# Designing a minibinder against a CH-like domain-containing protein

A surface crowded with arginines, with aromatic rings and a few glutamates among them, poses a mixed chemical problem. A binder has to cover nonpolar patches while compensating any charged group that it takes out of water. Here that surface belonged to a CH-like domain-containing protein from the obscura group, and the sequence used may be one domain of it.

Target sequence: MPFFRELNYEQRQALEEWLKKYEVELNFRTRNEFSDAFAVAKLFDKVHPGLVDFRCYLARSSVALKKQNWHIFNIRTLKRMNMGLSQRDLYRLARGGGWALETLLYKLMMTDVPPRVEGGEEGTLQESRD

The starting design was a helical minibinder of 88 residues: QLSIEELPEEIQELMRIAFALNEEAFDEPFEEYDPDEAEEEAEELDSLSNAEFVAEILRRYGAKNSRKAAVVVEARIWLLRKEARRLQ

A model of the two together, with the target as the first chain:
């Protein structure tokens, strides 16, 4: 499936409602803030605590430097989540591209499930030999 | 102007247009935008139909600043989404 798809009206509404859970508004006013991967990484870490090593990032304002932050975020976080992006998509995000950000955040929303405390695999006690 | 039933389709149409404008902006020199100006511009054009609105935005910004055009379209989408929520 293509990584980026246009969200339909209902998907966009679902995303907006979910973002309220993390005190995030996403619209034409806030979009530029999220063109820097540092801001998006903060949201990813709120959804999945411990996901992001913030020592890798400095807040950036130019498109070129924002793209570098997106490259770091792509390698260190997105690829590990099977959400890796192309170089063209990283540039779209750094320029504040409309659908690229919404699509990425919609995919993050789809990973926000109840804690996996009872995943299908119960951890063996101390590698229990019993 | 608009029934509750028609708003989602009108919003979806504008969403497609904003996507196309952002793709066109890809090959243009990057320019920053002022969201306050974009909102004021969308409010100024509130009485236009989507077709009239898009034609006017393309006239103002066409191949020169597709990013600014996209931001104004996104501002209109935001205003229409607020209206759709109010009509619920």
């Amino acid at each position: 499936m293509p990584f980026f798809r246009e969200l339909n009206y209902e998907q966009r509404q679902a995303l907006e409602e979910w973002l309220k859970k993390y005190e995030v508004e996403l619209n034409f006013r806030t979009r530029n803030e999220f063109s820097d991967a540092f801001a998006v990484a903060k949201l990813f870490d709120k959804v999945h605590p411990g996901l992001v090593d913030f020592r890798c990032y400095l807040a950036r304002s130019s498109v070129a430097l924002k793209k570098q932050n997106w490259h770091i975020f792509n390698i260190r976080t997105l690829k590990r989540m099977n959400m890796g992006l192309s170089q063209r998509d990283l540039y779209r995000l750094a320029r504040g591209g409309g659908w690229a950000l919404e699509t990425l955040l919609y995919k993050l929303m789809m990973t926000d499930v109840p804690p996996r405390v009872e995943g299908g695999e119960e951890g063996t006690l101390q590698e229990s030999r019993d | 102007q608009l029934s509750i039933e028609e708003l989602p389709e009108e919003i979806q149409e504008l969403m497609r247009i904003a996507f196309a404008l952002n793709e066109e902006a890809f090959d243009e020199p990057f320019e920053e935008y002022d969201p306050d100006e974009a909102e004021e511009e969308a409010e100024e054009l509130d009485s236009l139909s989507n077709a009239e609105f898009v034609a006017e935005i393309l006239r103002r910004y066409g191949a020169k600043n597709s990013r600014k055009a996209a931001v104004v379209v996104e501002a209109r989408i935001w205003l229409l989404r607020k209206e759709a929520r109010r009509l619920q």

Its first helix ran from the target's Tyr9, past Trp99, to Arg92 and Arg95. Its second and fourth helices met a target loop carrying Phe28 and Arg29. Each trial made one or more swaps in the best design so far and was compared with it. All structures and binding effects here were computed, and would take experiments to confirm.

## Trial 1: N22G, R67N, E74D

These swaps made the design far less likely to bind, by the model, and left it without a reliable pose. Asn22 in the binder's first helix had rested on target Gly98. In the fourth helix, Arg67 had hydrogen-bonded to the backbone of target Arg95, and Glu74 had paired with target Arg31. Glycine can weaken a helix and aspartate reaches less far than glutamate, but no single cause could be separated.

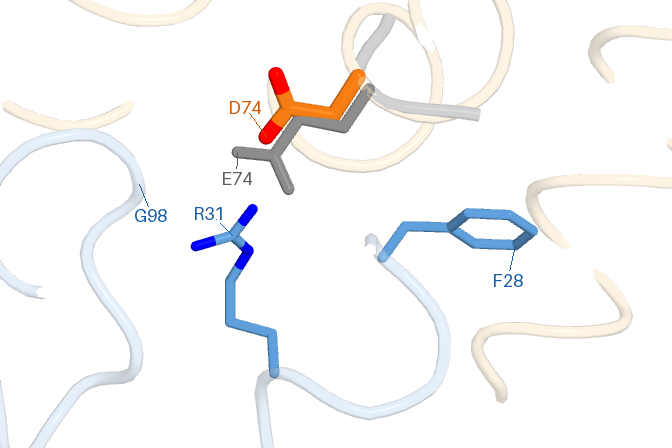
E74D, laid onto the earlier pose, near target Phe28, Arg31 and Gly98, with the old side chain gray, the new one orange and target residues blue. The close-ups each come from a single predicted structure, whose polar contacts are dashed; the text counts only contacts that most of the models share.

## Trial 2: A25V

The predicted chance of binding hardly moved, and the swap was not kept. Ala25, in the first helix, had hydrogen-bonded through its backbone to target Arg95, which valine only grazed. Binder Phe26 lost contact with target Arg92 while binder Phe30 gained one with target Asn32, perhaps an even trade.

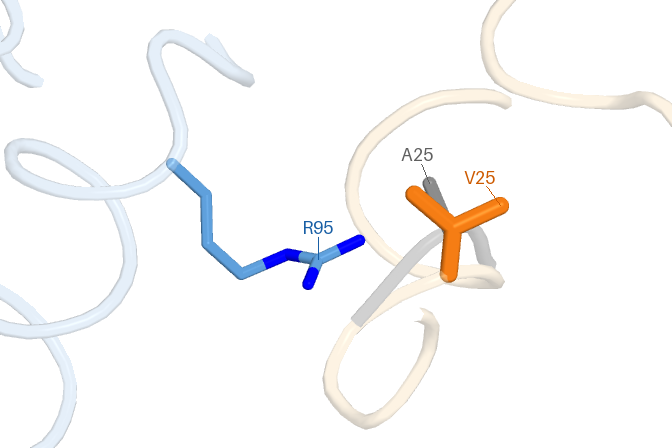
A25V beside target Arg95.

## Trial 3: R67D

The model rated this variant more likely to bind, and it became the best design so far. Arginine's hydrogen bond to the backbone of target Arg95 gave way to a salt bridge between aspartate and that same residue. Replacing a positive charge with a negative one beside an arginine probably explains the gain, although contacts also shifted around binder Gln12 and Met15.

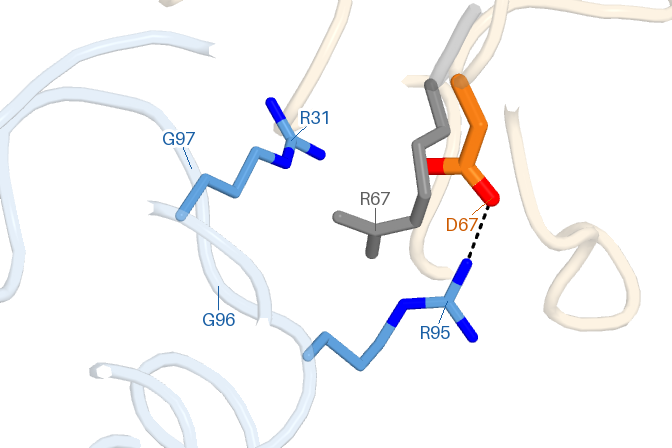
R67D with target Arg31, Arg95, Gly96 and Gly97.

## Trial 4: A75V

Binding became far less likely in the model, which could no longer place the binder with confidence. Ala75, in the fourth helix, had lain against target Phe28. Valine adds only two methyl groups, but it branches close to the backbone and may have crowded the ring. Alanine stayed.

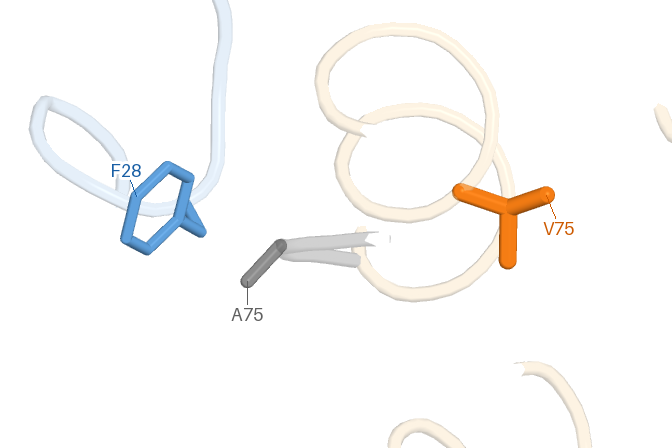
A75V against target Phe28, laid onto the earlier pose.

## Trial 5: M15Y, F26L, F30Y

Together these made the design far more likely to bind, by the model, and all three were carried forward. In the first helix, Tyr15 lay against target Arg12 as methionine had. Phe26 had leaned on target Arg88, whereas leucine settled against target Tyr91, Arg92 and Arg95, whose ring and carbon chains offer nonpolar surface. In the following loop, Tyr30 kept phenylalanine's contacts with target Val63 and Arg95 and added a hydrogen bond to target Asn32. Better fit and the new bond were both plausible contributors, but no swap was tested alone.

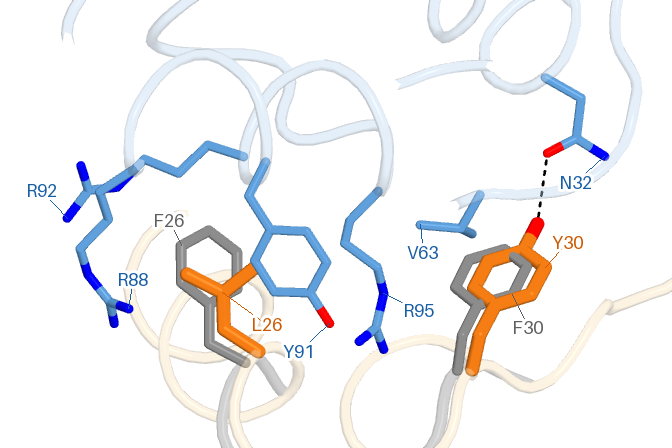
F26L and F30Y among target Asn32, Val63, Arg88, Tyr91, Arg92 and Arg95.

## Trial 6: A25Y, Y30F, A84S

This combination was predicted to be far less likely to bind and had no dependable pose. It put a large ring where the binder's backbone met target Arg95, and removed the Tyr30 hydroxyl that had bonded to target Asn32. Ala84 had only brushed target Tyr9. Earlier designs had docked with Phe30, so crowding at position 25 was a reasonable but unproven suspect.

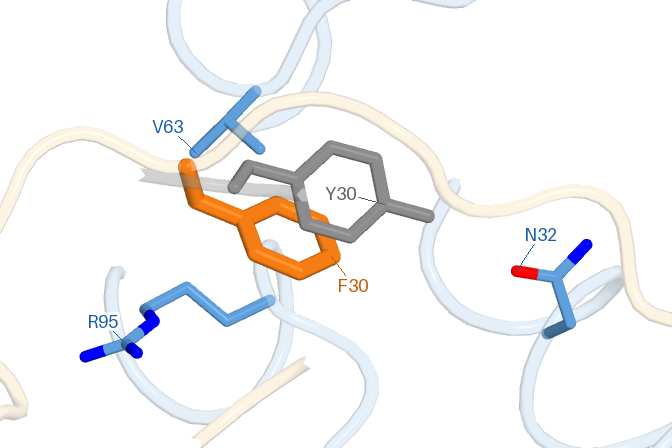
Y30F near target Asn32, Val63 and Arg95.

## Trial 7: P8W, L26D, Y30W

The modelled likelihood of binding fell. Trp8, in the first helix, extended proline's contact with target Tyr9 to Arg12 and Gln13. However, Asp26 gave up leucine's packing and only skimmed target Arg95, and Trp30 made no lasting contact. Those losses probably outweighed the gain. An acid placed near arginines did not automatically form a salt bridge.

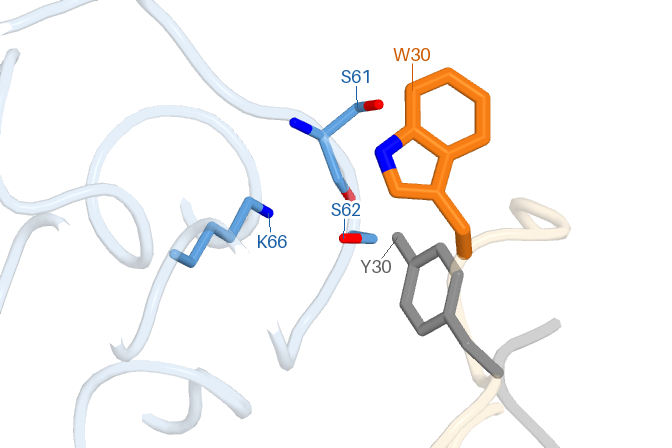
Y30W with target Ser61, Ser62 and Lys66, the old binder laid onto the new pose.

## Trial 8: F19R, E39D, W78L

No trustworthy pose emerged, and the model judged binding far less likely. Binder Phe19 had packed against target Trp99, and binder Trp78 against target Asn27 and Phe28. Glu39, in the second helix, had touched target Phe28 while pairing with Arg29. Two aromatic contacts and the reach of an acid were altered at once, and any of them could have mattered.

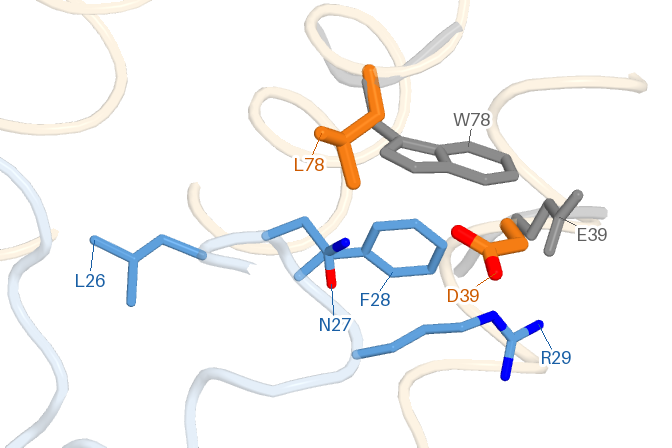
W78L and E39D, laid onto the earlier pose, by target Leu26, Asn27, Phe28 and Arg29.

## Trial 9: I11F, L26W, A70Y

With these three larger rings, the design was far less likely to bind, by the model, and its placement became uncertain. Binder Ile11 had rested on target Tyr9, Leu26 had fitted against target Tyr91, Arg92 and Arg95, and Ala70 had just reached target Arg31. The added bulk may have overfilled at least one of these spots.

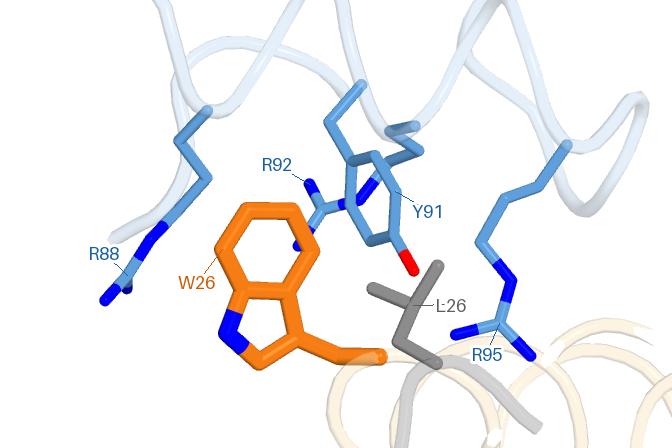
L26W near target Arg88, Tyr91, Arg92 and Arg95.

## Trial 10: N22A, E23R, R81K

The computed prospect of binding dropped sharply, and the binder shifted on the target. Ala22 could not make asparagine's hydrogen bond to target Arg31. Reversing the charge at position 23 broke the salt bridge to target Arg92, and Lys81 did not hold arginine's bridge to target Glu16. Binder Pro8 and Ile11 also came off target Tyr9, suggesting that these polar links had helped position the whole first helix.

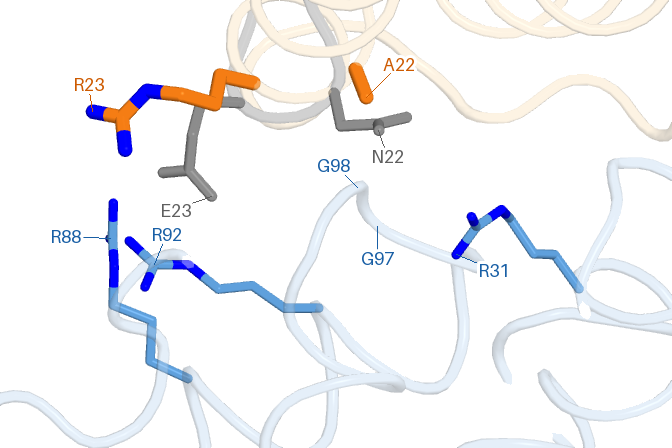
N22A and E23R with target Arg31, Arg88, Arg92, Gly97 and Gly98.

## Trial 11: E74L

This swap alone left the design far less likely to bind in the model, with no convincing pose. Glu74 had both touched target Phe28 and formed a salt bridge with target Arg31. Leucine can cover a ring but cannot balance a charge, so the result pointed to the acid as important.

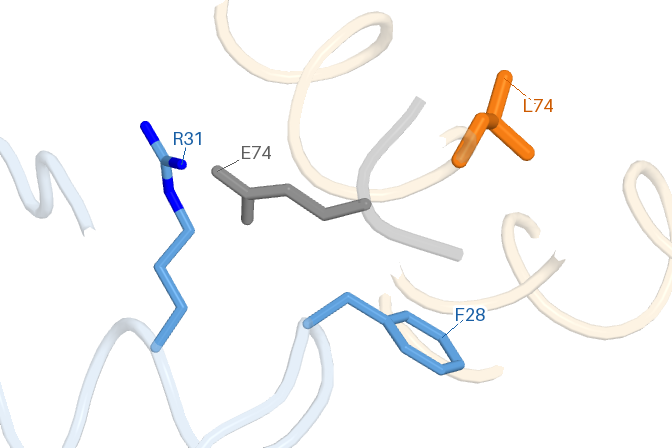
E74L by target Phe28 and Arg31, laid onto the earlier pose.

## Trial 12: A25S

The model saw about the same chance of binding, and alanine was retained. Serine preserved the backbone hydrogen bond to target Arg95, a bond that needs no particular side chain. Binder Tyr33 picked up contacts with target Phe28 and Arg31, to no clear benefit.

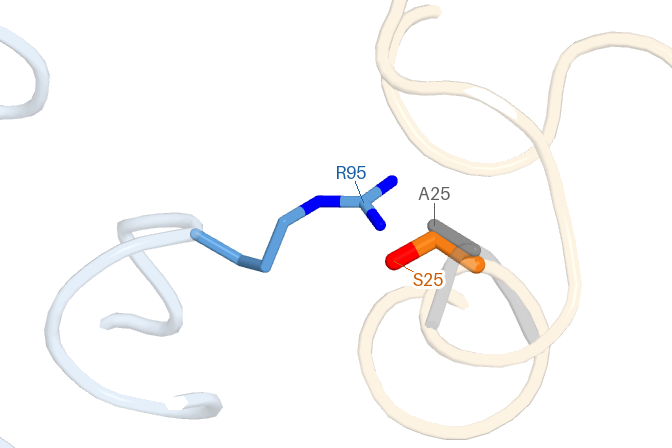
A25S beside target Arg95.

## Trial 13: E23Q, E74Q, R81K

Although chemically modest, these swaps made binding far less likely by the model's estimate. Gln23 offered target Arg92 a hydrogen bond in place of a salt bridge, and Gln74 lost the bridge to target Arg31, making only glancing contacts. Lys81 this time paired with target Glu16, but binder Arg85 no longer did. Neutralizing two acids that faced arginines was a likely cause, though the lysine may have contributed.

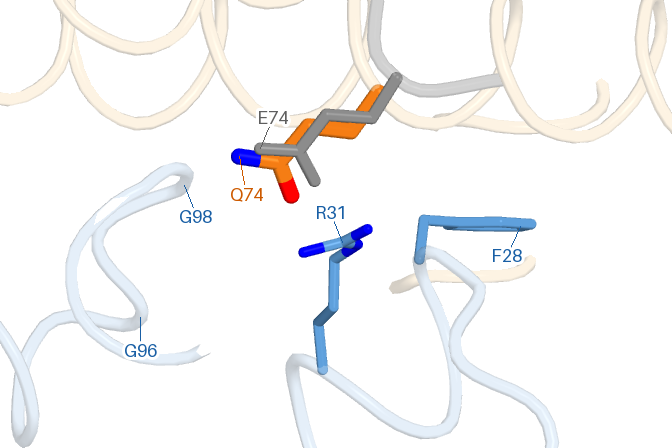
E74Q near target Phe28, Arg31, Gly96 and Gly98.

## Trial 14: A75M

Methionine here was far less likely to bind than alanine, according to the model. It still touched target Phe28, but binder Gln12 lost contacts with target Tyr9 and Arg12, and binder Asn22 left target Gly97. Taken with the valine result, this suggested that extra volume at position 75 disturbed how the binder sat.

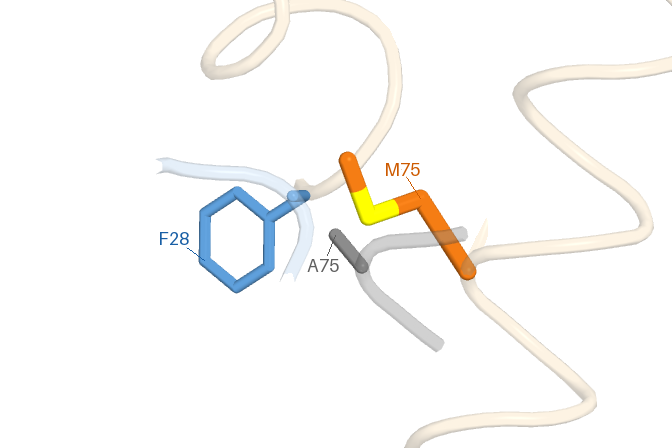
A75M against target Phe28.

## Trial 15: R16K

The predicted likelihood of binding was essentially unchanged, and arginine stayed. In the binder's first helix, Lys16 still touched target Glu6 but lost arginine's salt bridge to it. That pair apparently contributed little, or the retained positive charge was enough.

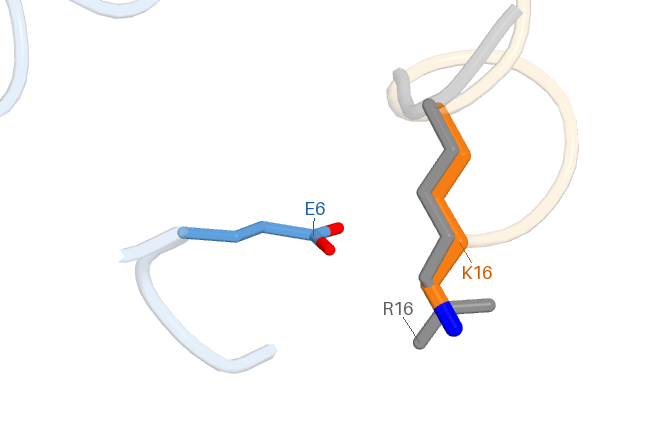
R16K beside target Glu6.

## Trial 16: P8K, E10N, A84V

This trio was more likely to bind, by the model, and became the best design so far. Lys8 lay against target Tyr9 as proline had, position 10 still made no lasting contact, and Val84, like alanine, only brushed target Tyr9. Elsewhere, binder Arg16 gained packing against target Trp99, and binder Glu74 against target Arg31. The swapped residues' own contacts did not explain the improvement.

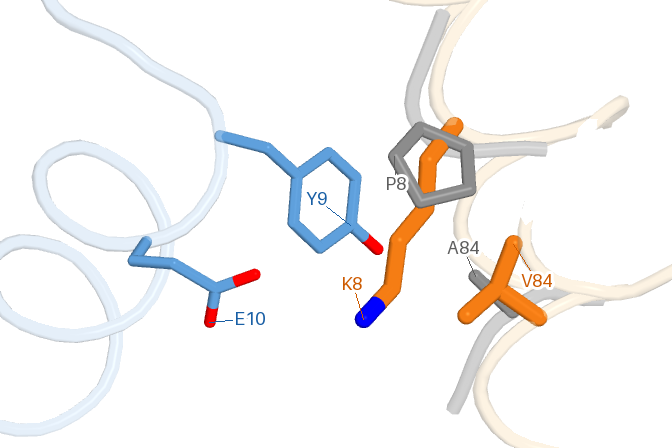
P8K and A84V near target Tyr9 and Glu10.

## Trial 17: D36N

Binding was about as likely as before in the model, so the swap was not adopted. In the second helix, a salt bridge to target Arg29 became a hydrogen bond. Binder Glu39 also paired with that arginine, which may have made the charge at position 36 dispensable.

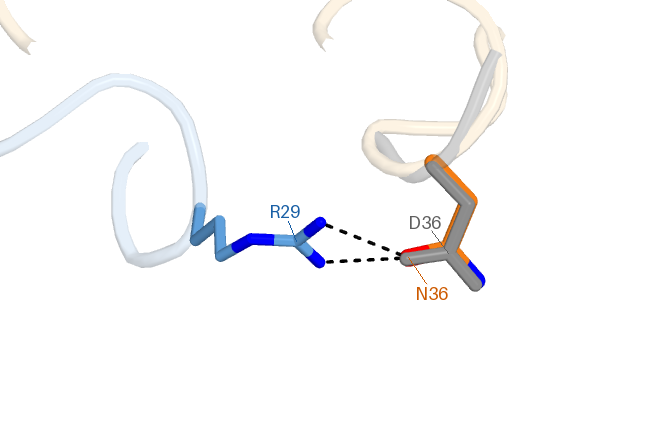
D36N beside target Arg29.

## Trial 18: E74W

Tryptophan made the design less likely to bind, by the model. It packed against target Phe28, Arg31 and Gly98, but the salt bridge to Arg31 disappeared. Binder Asn22 also lost its hydrogen bond to that arginine, and binder Val71 came off target Phe28 and Arg31. The broad ring may have compensated in part, unlike leucine, yet it did not match glutamate.

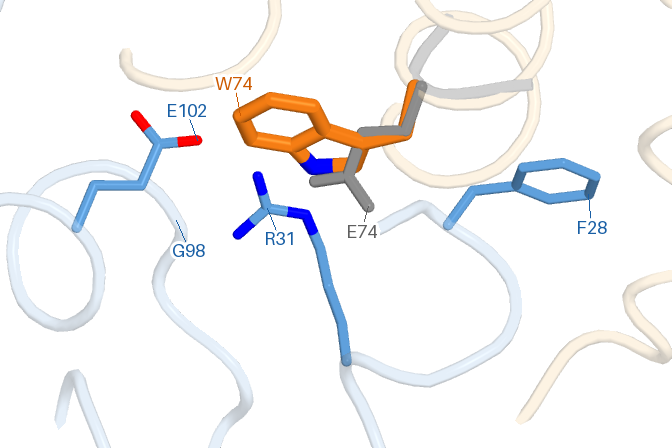
E74W among target Phe28, Arg31, Gly98 and Glu102.

## Trial 19: K8P, Y15M, V84A

Restoring these starting residues lowered the modelled chance of binding. Positions 8 and 84 met target Tyr9 much as before, but Met15 lost tyrosine's packing on target Arg12 and only grazed target Leu7 and Glu102. Binder Gln12 lost its hydrogen bond to Arg12, and binder Arg81 came close to that like charge. This hinted at a role for Tyr15, though the other two reversals could not be ruled out.

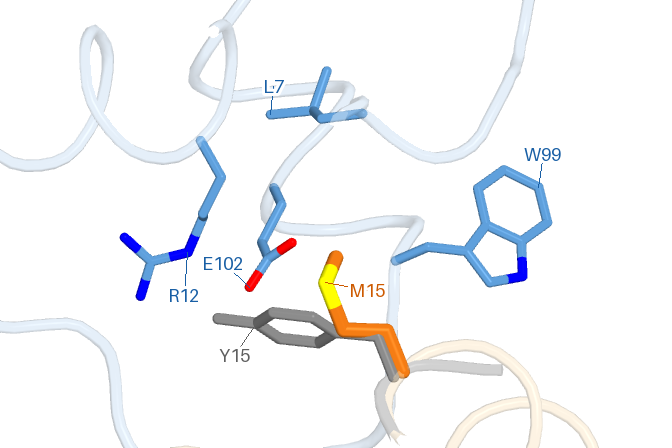
Y15M with target Leu7, Arg12, Trp99 and Glu102.

## The final design

The overall best came from trial 16 and carried P8K, E10N, M15Y, F26L, F30Y, R67D and A84V. By the model, it was far more likely to bind than the starting design, and its interface was predicted with confidence.

Final sequence: QLSIEELKENIQELYRIAFALNEEALDEPYEEYDPDEAEEEAEELDSLSNAEFVAEILRRYGAKNSDKAAVVVEARIWLLRKEVRRLQ

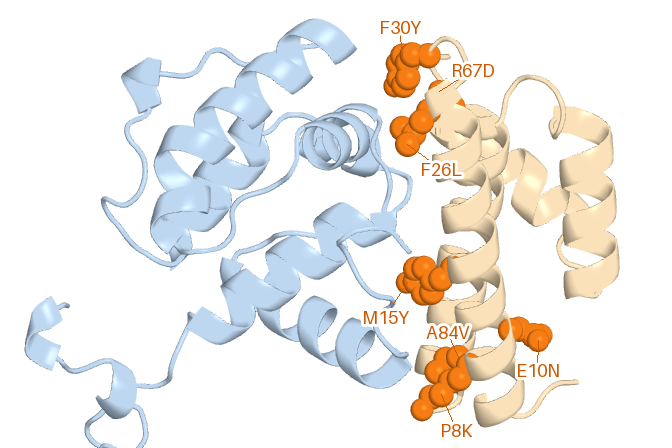
The final complex, with the target pale blue, the binder pale orange and side chains that differ from the start as orange spheres.

## What this target wants from a binder

The predictions favored acids placed to reach particular target arginines. The clearest cases were binder Asp67 facing Arg95 and Glu74 facing Arg31, each supported by single swaps. Binder Glu23 facing target Arg92 looked useful too, though it was only changed in combinations. Other salt bridges mattered less, since binder position 36 accepted asparagine and position 16 accepted lysine.

Around those charges, the predictions favored a close fit over added bulk. Binder position 75 did best as alanine against target Phe28, while position 25 tolerated serine or valine. The favored set of Tyr15, Leu26 and Tyr30 covered target Arg12, the Tyr91–Arg92–Arg95 patch and Val63, respectively. Lys8, Asn10 and Val84 likewise helped as a group, for unclear reasons. Binder Phe19 on target Trp99, Trp78 on Phe28, Glu39 on Arg29 and Arg81 on Glu16 are sensible to preserve, although none was tested alone.

The predictions argued against removing the acid at binder position 74 or enlarging position 75. Less certainly, they discouraged a positive charge at 23, a large ring at 25, aspartate or tryptophan at 26, and tryptophan at 30.